# A helix against a mixed surface of a DUF3718 protein

This site asks a binder to cover nonpolar side chains while also accommodating nearby charges and loop backbone, whose polar groups lose their water when buried. The target is a DUF3718 domain-containing protein from Alteromonadales, possibly just one domain of it.

Target sequence: MYLEKYMKILNIALASAIIATSYNAAATTYQFIPGNDAPGTKLCVEAVSGDLRGYREKIKEYHLKDKTVANKLECNGENIANFAARYDAMNTAVYINKYRKNRVSITDLAALNAKKKDLKDTVIITIN

The starting binder, a 64-residue miniprotein: ENELEREVREAIKEKGATTDKERDEVFEEIFKKRIPNASESEDDRNFIEFLTAEIKQIIKQQNQ

Folding the sequences together gives this model.
Amino acid sequence: MYLEKYMKILNIALASAIIATSYNAAATTYQFIPGNDAPGTKLCVEAVSGDLRGYREKIKEYHLKDKTVANKLECNGENIANFAARYDAMNTAVYINKYRKNRVSITDLAALNAKKKDLKDTVIITIN
Amino acid sequence: ENELEREVREAIKEKGATTDKERDEVFEEIFKKRIPNASESEDDRNFIEFLTAEIKQIIKQQNQ
């Protein structure tokens, strides 16, 4: 009786503590500044900002296909899906990654995340 | 800017292509070699138009 009661309380407390600790770890803030007005730079900004609607609207505006952009566009020298994931825009990163010929696993995509757990910094990223 | 865009931009610089006509000739030469199926693929044609606009904008802003 005592052991079973404490095991239930302990499990609830452990789950709550884990969740709270995880939320306190996300400290880095990014500001994304377009380095030029080129169409590819604008697509990179939409992707890394996590603005999936804006990203898809730009694709249509430029008469492109999701597959073409996902395989051929680079942001700051890396594939656009990897770039978005690196800066924590996982919603757009996962969407774009679906259209890649050589799709990266979601685990490997998430592992790119550069966000510093213990820093309360604003980091300015210029997109070219 | 991907590897193809950089190749075109550097070729423009190397050849001293300063007019729109001269730059369009560089675009045509390199894109025809690197994306030879443009006449058969709408997606490739649209991507070439996108790259052309991209490179022209980058060059315009670098000249300011």

All structures here are computed, and every verdict on binding is a prediction from a modelled interface, not a measurement.

The binder's third helix supplies most of the starting contacts. Its F50 sits in a largely hydrophobic patch formed by target P39, G40, L43, Y62, L64 and L73. Toward one end, the helix meets target H63, K65, T68 and K72; toward the other, the target's N36–A38 loop. Binder N2 reaches target K72 and E74. Changes are always made in the binder, and each design is compared with the working design, the best so far.

## The hydrophobic patch and its rim

With F50W+Q57R, predicted affinity falls. The original F50 fills the patch and Q57 lies against target D37 and A38, but the variant cannot be placed reliably. Tryptophan may be too bulky, and the arginine, though it could in principle pair with target D37, may share the blame.

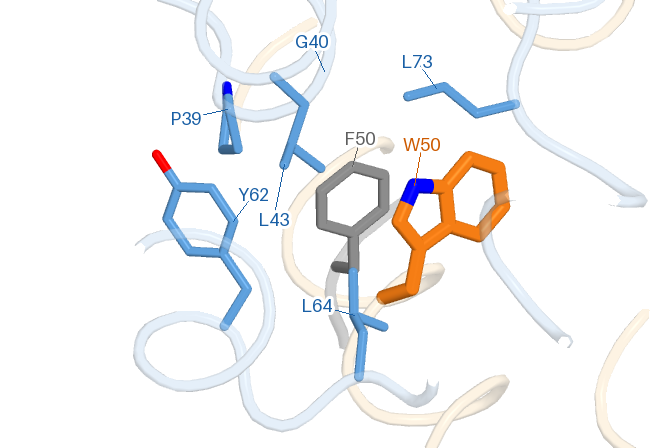
F50W laid onto the earlier pose near target L43, Y62 and L73, with the old side chain gray, the new one orange and target residues blue. Only one of the repeated predictions is pictured each time, with dashes for its possible hydrogen bonds; some don't hold up in repeat predictions, and the text doesn't count them.

D43L+F50I ranks worse, with an uncertain binding mode. Leucine removes a negative charge beside target K65, while isoleucine replaces the flat ring in the patch with a shorter, branched group. Either could matter.

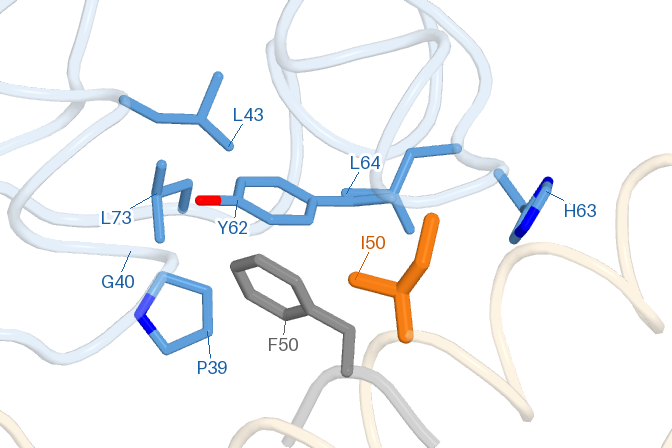
F50I laid onto the earlier pose, with target P39, L43, Y62 and L64.

For A53F+Q57N, the predicted effect is negative. Binder A53 only grazes target P39, so a ring there might crowd the rim, and asparagine has less reach toward target D37 and A38 than glutamine. Without a dependable pose, both explanations remain conjecture.

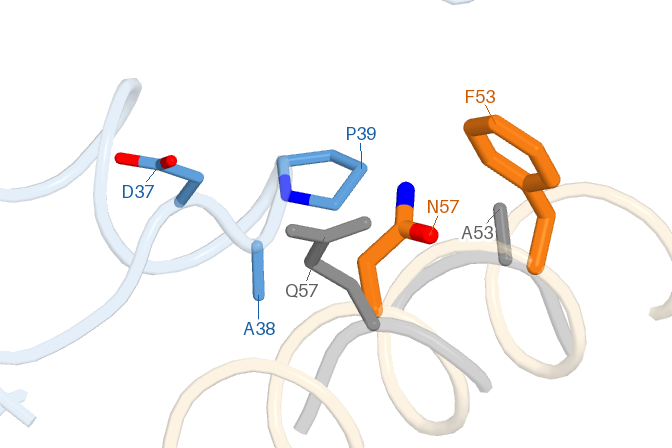
Q57N and A53F laid onto the earlier pose beside target D37, A38 and P39.

E22G+E54F weakens the modelled interaction and leaves the placement unresolved. Binder E54 rests against target A38 and hydrogen-bonds to the backbone of target G40, a bond phenylalanine's side chain cannot make. Binder E22 has no lasting target contact, but glycine could loosen the second helix. The starting sequence remains the working design.

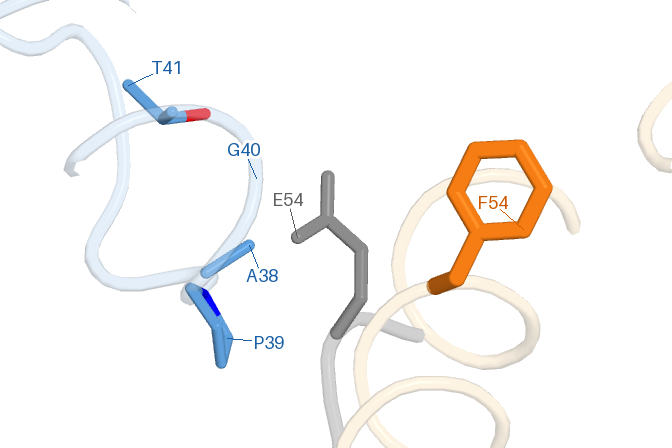
E54F beside target A38, P39, G40 and T41.

## The loops around target D37 and E74

Predicted affinity rises with E10Q+Q61A, which becomes the working design. Binder Q61 lay against target N36 and hydrogen-bonded to the side chain and backbone of target D37; alanine merely brushes target N36. Position 10, in the first helix, stays clear of the target. The contacts do not explain the gain, though they suggest those hydrogen bonds are dispensable here.

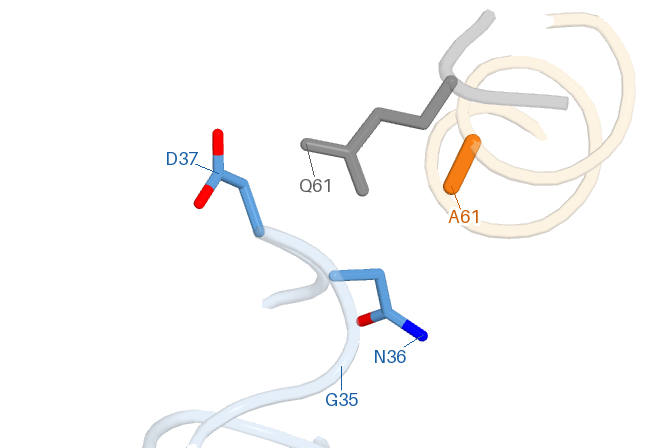
Q61A beside target G35, N36 and D37.

E3F+R6Y ranks far worse, and no trustworthy pose emerges. In the working design, binder R6 forms a salt bridge with target E74, which neutral tyrosine cannot replace. Binder E3 has no persistent contact at this stage. Losing the charge pair is a plausible cause, as is adding two bulky rings to the first helix.

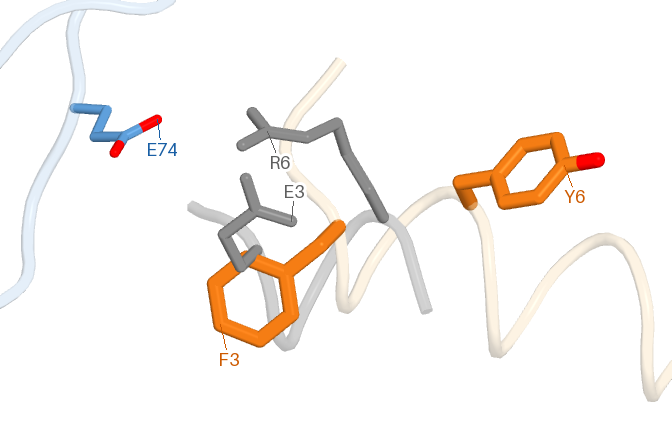
R6Y and E3F near target E74.

The modelled interaction gets stronger with E54S+A61E, and both changes are kept. Serine gives up the contact with target A38 but preserves the hydrogen bond to the target's G40 backbone, so a small polar group seems sufficient. Binder E61 meets target N36 and bonds to the backbone of target D37, despite the nearby like charge. Elsewhere, binder D44 gains a salt bridge with target K72 and binder F47 reaches target L64 and L73, while binder N2 loses its backbone-directed bond to target K72. The benefit may come from this wider resettling.

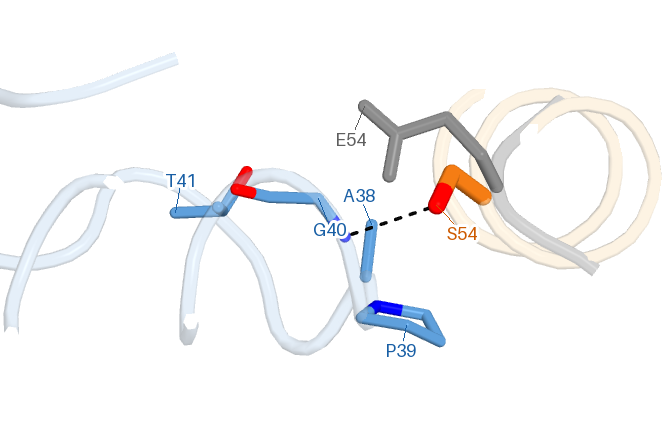
E54S beside target A38, P39, G40 and T41.

With N2T+D43S, predicted affinity falls sharply. Binder N2 by now only skims target E74, and binder D43 still lies against target K65. Serine removes a charge that suits that lysine, and threonine alters the geometry of the N-terminal loop. The variant has no reliable pose to distinguish these effects.

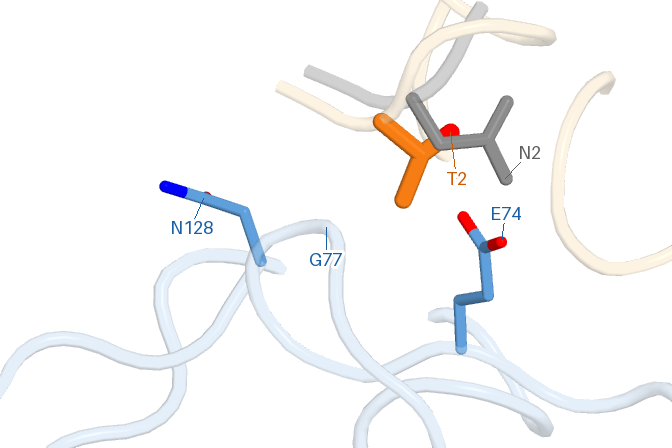
N2T near target E74, G77 and N128.

## The binder's flanks and central helix

A11K+I35F ranks better and is carried forward. Neither position, one in the first helix and one in a loop, holds a steady target contact before or after. Binder E61 adds contact with target D37, but any influence of the changes appears indirect.

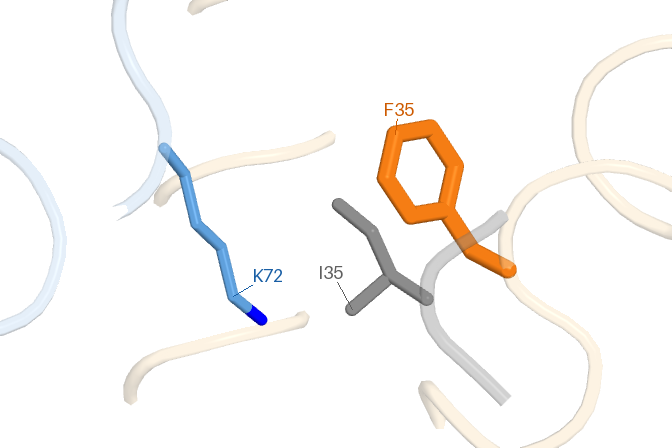
I35F with target K72.

E1M alone has a positive predicted effect and joins the working design. The glutamate made only glancing contact with target G40, T41, E74 and N128; methionine settles against target L73. Binder F35 also comes to rest on target K72. This isolated change probably helps by offering a flexible nonpolar chain to the leucine while removing a negative charge near target E74.

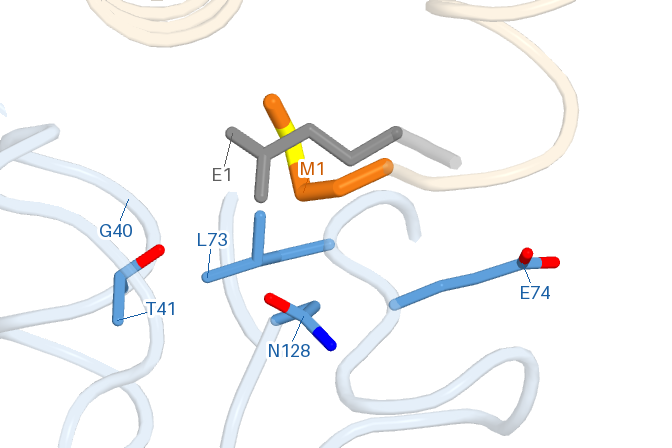
E1M among target G40, T41, L73, E74 and N128.

D43F+F50L makes the modelled interaction much weaker, with no convincing placement. The aspartate beside target K65 becomes an uncharged ring, and the ring in the patch becomes leucine. Hydrophobicity alone may not be enough for the patch, although the change at 43 confounds that reading.

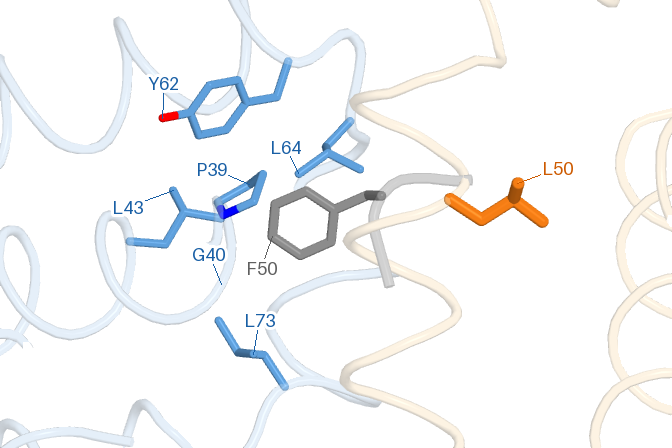
F50L with target P39, G40, L43, Y62, L64 and L73.

Predicted affinity rises for I48K+T52L, and the pair is retained. Both positions lie on the third helix without engaging the target, before or after, while binder N46 gains contact with target H63. Lysine and leucine favor helices more than the β-branched residues they replace, so they may steady the binding helix.

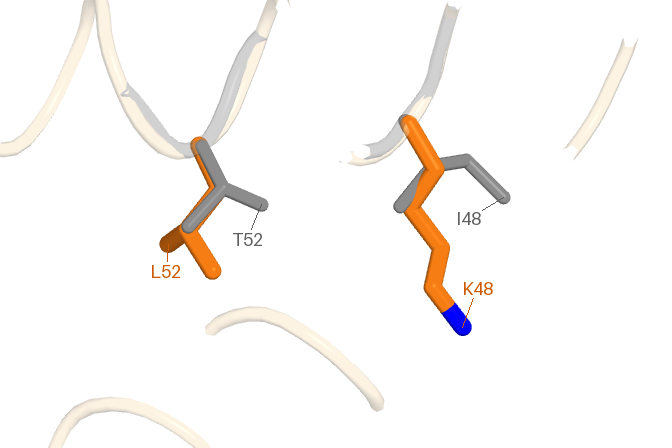
I48K and T52L, with no target residue close enough to be drawn.

## Across the binding face

F35L+E61V ranks far worse. Leucine loses the ring's contact with target K72, and valine loses the contact with target N36 and the bond to the target's D37 backbone. The salt bridge from binder D44 to target K72 reappears, without rescuing the design. Since alanine was tolerated at 61, the missing hydrogen bond is unlikely to be the whole explanation.

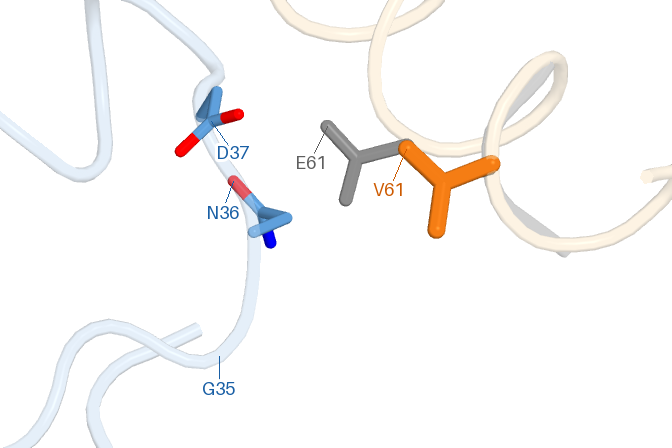
E61V beside target G35, N36 and D37.

A53K+I58V leaves predicted affinity about the same, so the working design stands. Lysine, like alanine, only grazes target P39. Valine keeps isoleucine's contact with target N36 but no longer reaches target A38. These rim positions seem to allow some latitude.

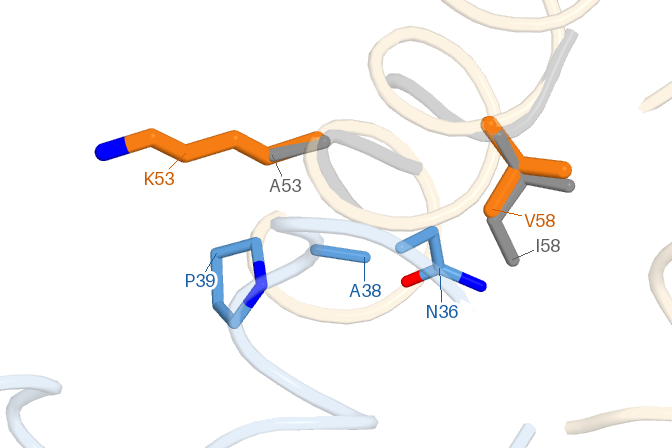
I58V and A53K near target N36, A38 and P39.

The predicted effect of R34H+E40D+E49K is positive, and all three are adopted. Histidine drops the arginine's faint contact with target E74, while binder positions 40 and 49 remain off the target. The new contacts arise at the N-terminus: binder M1 forms a backbone-to-backbone hydrogen bond with target N128, and binder N2 bonds to the target's K72 backbone and lies against target L73. Better seating of this end may explain the gain, but no one change can claim it.

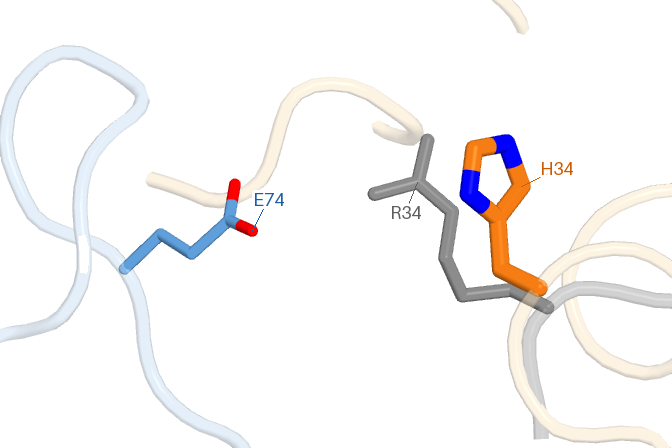
R34H near target E74.

With E3K+F50V, the modelled interaction gets far weaker. Of the whole patch that phenylalanine covered, valine reaches only target P39, and binder F47 slips off target L64. The backbone bonds from binder positions 1 and 3 to target E74 also vanish, even though lysine would seem to complement that glutamate. An underfilled patch and a dislodged N-terminus probably both contribute.

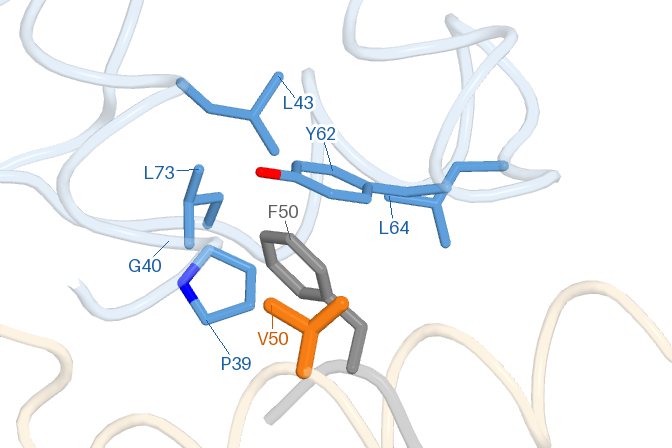
F50V with target P39, G40, L43, Y62, L64 and L73.

N2L+A38V+E61Q ranks worse. Leucine forfeits the asparagine's bonds to the backbone of target K72 and E74 and touches target N128 instead. Binder M1 loses its bond to target N128, and binder E3 comes near the like charge of target E74. Binder position 38 just brushes target K72 either way. Glutamine replaces the repulsion at target D37 with a hydrogen bond, so the disturbed N-terminus is the likelier cause.

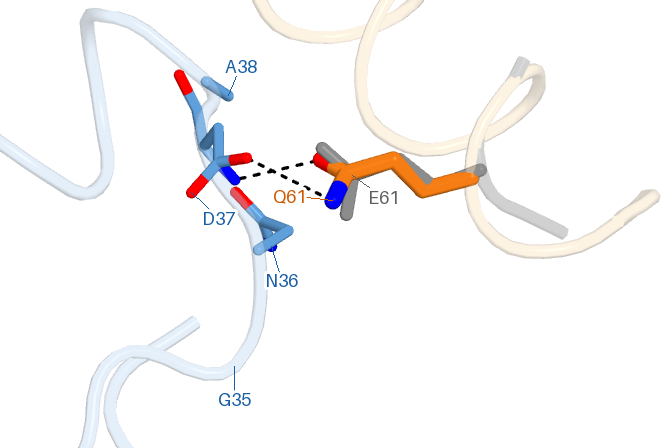
E61Q beside target G35, N36, D37 and A38.

## The interface as a whole

The best design is the one completed by R34H+E40D+E49K. Its predicted affinity is far above that of the start, and its interface is modelled with confidence.

Its sequence: MNELEREVRQKIKEKGATTDKERDEVFEEIFKKHFPNASDSEDDRNFKKFLLASIKQIIKEQNQ

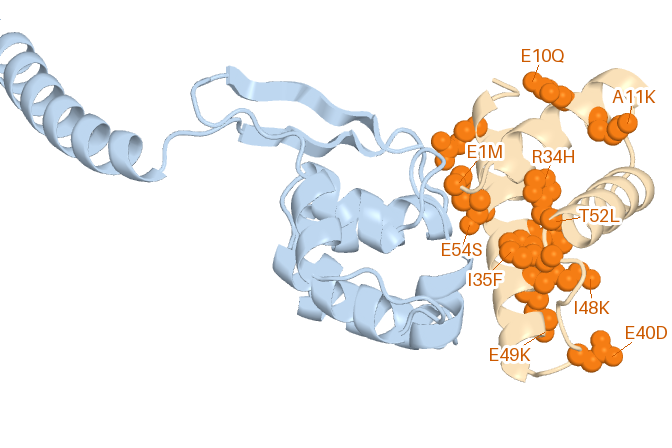
The final complex, with the target pale blue, the binder pale orange and side chains that differ from the start as orange spheres.

The predictions favor phenylalanine at binder position 50, supported by F47 against target L64, T68, K72 and L73. Every design with a larger or aliphatic residue at 50 ranks lower, though each also carries a second change. At the binder's N-terminus, they favor nonpolar M1, hydrogen-bonding N2 and a backbone placed to bond with target E74 and N128.

Around this core, the favored binder offers acidic D43 and D44 to target K65 and K72, the F35 ring to target K72, and polar N46 to target H63. Small, polar S54 serves the target's G40 backbone, while Q57, I58 and E61 cover the target's N36–A38 loop, where extra hydrogen bonds do not guarantee a better prediction. On the evidence of combined changes, it is prudent to avoid replacing F50 or N2, removing the charge at 43, or putting aromatic rings at 53, 54 or the start of the first helix.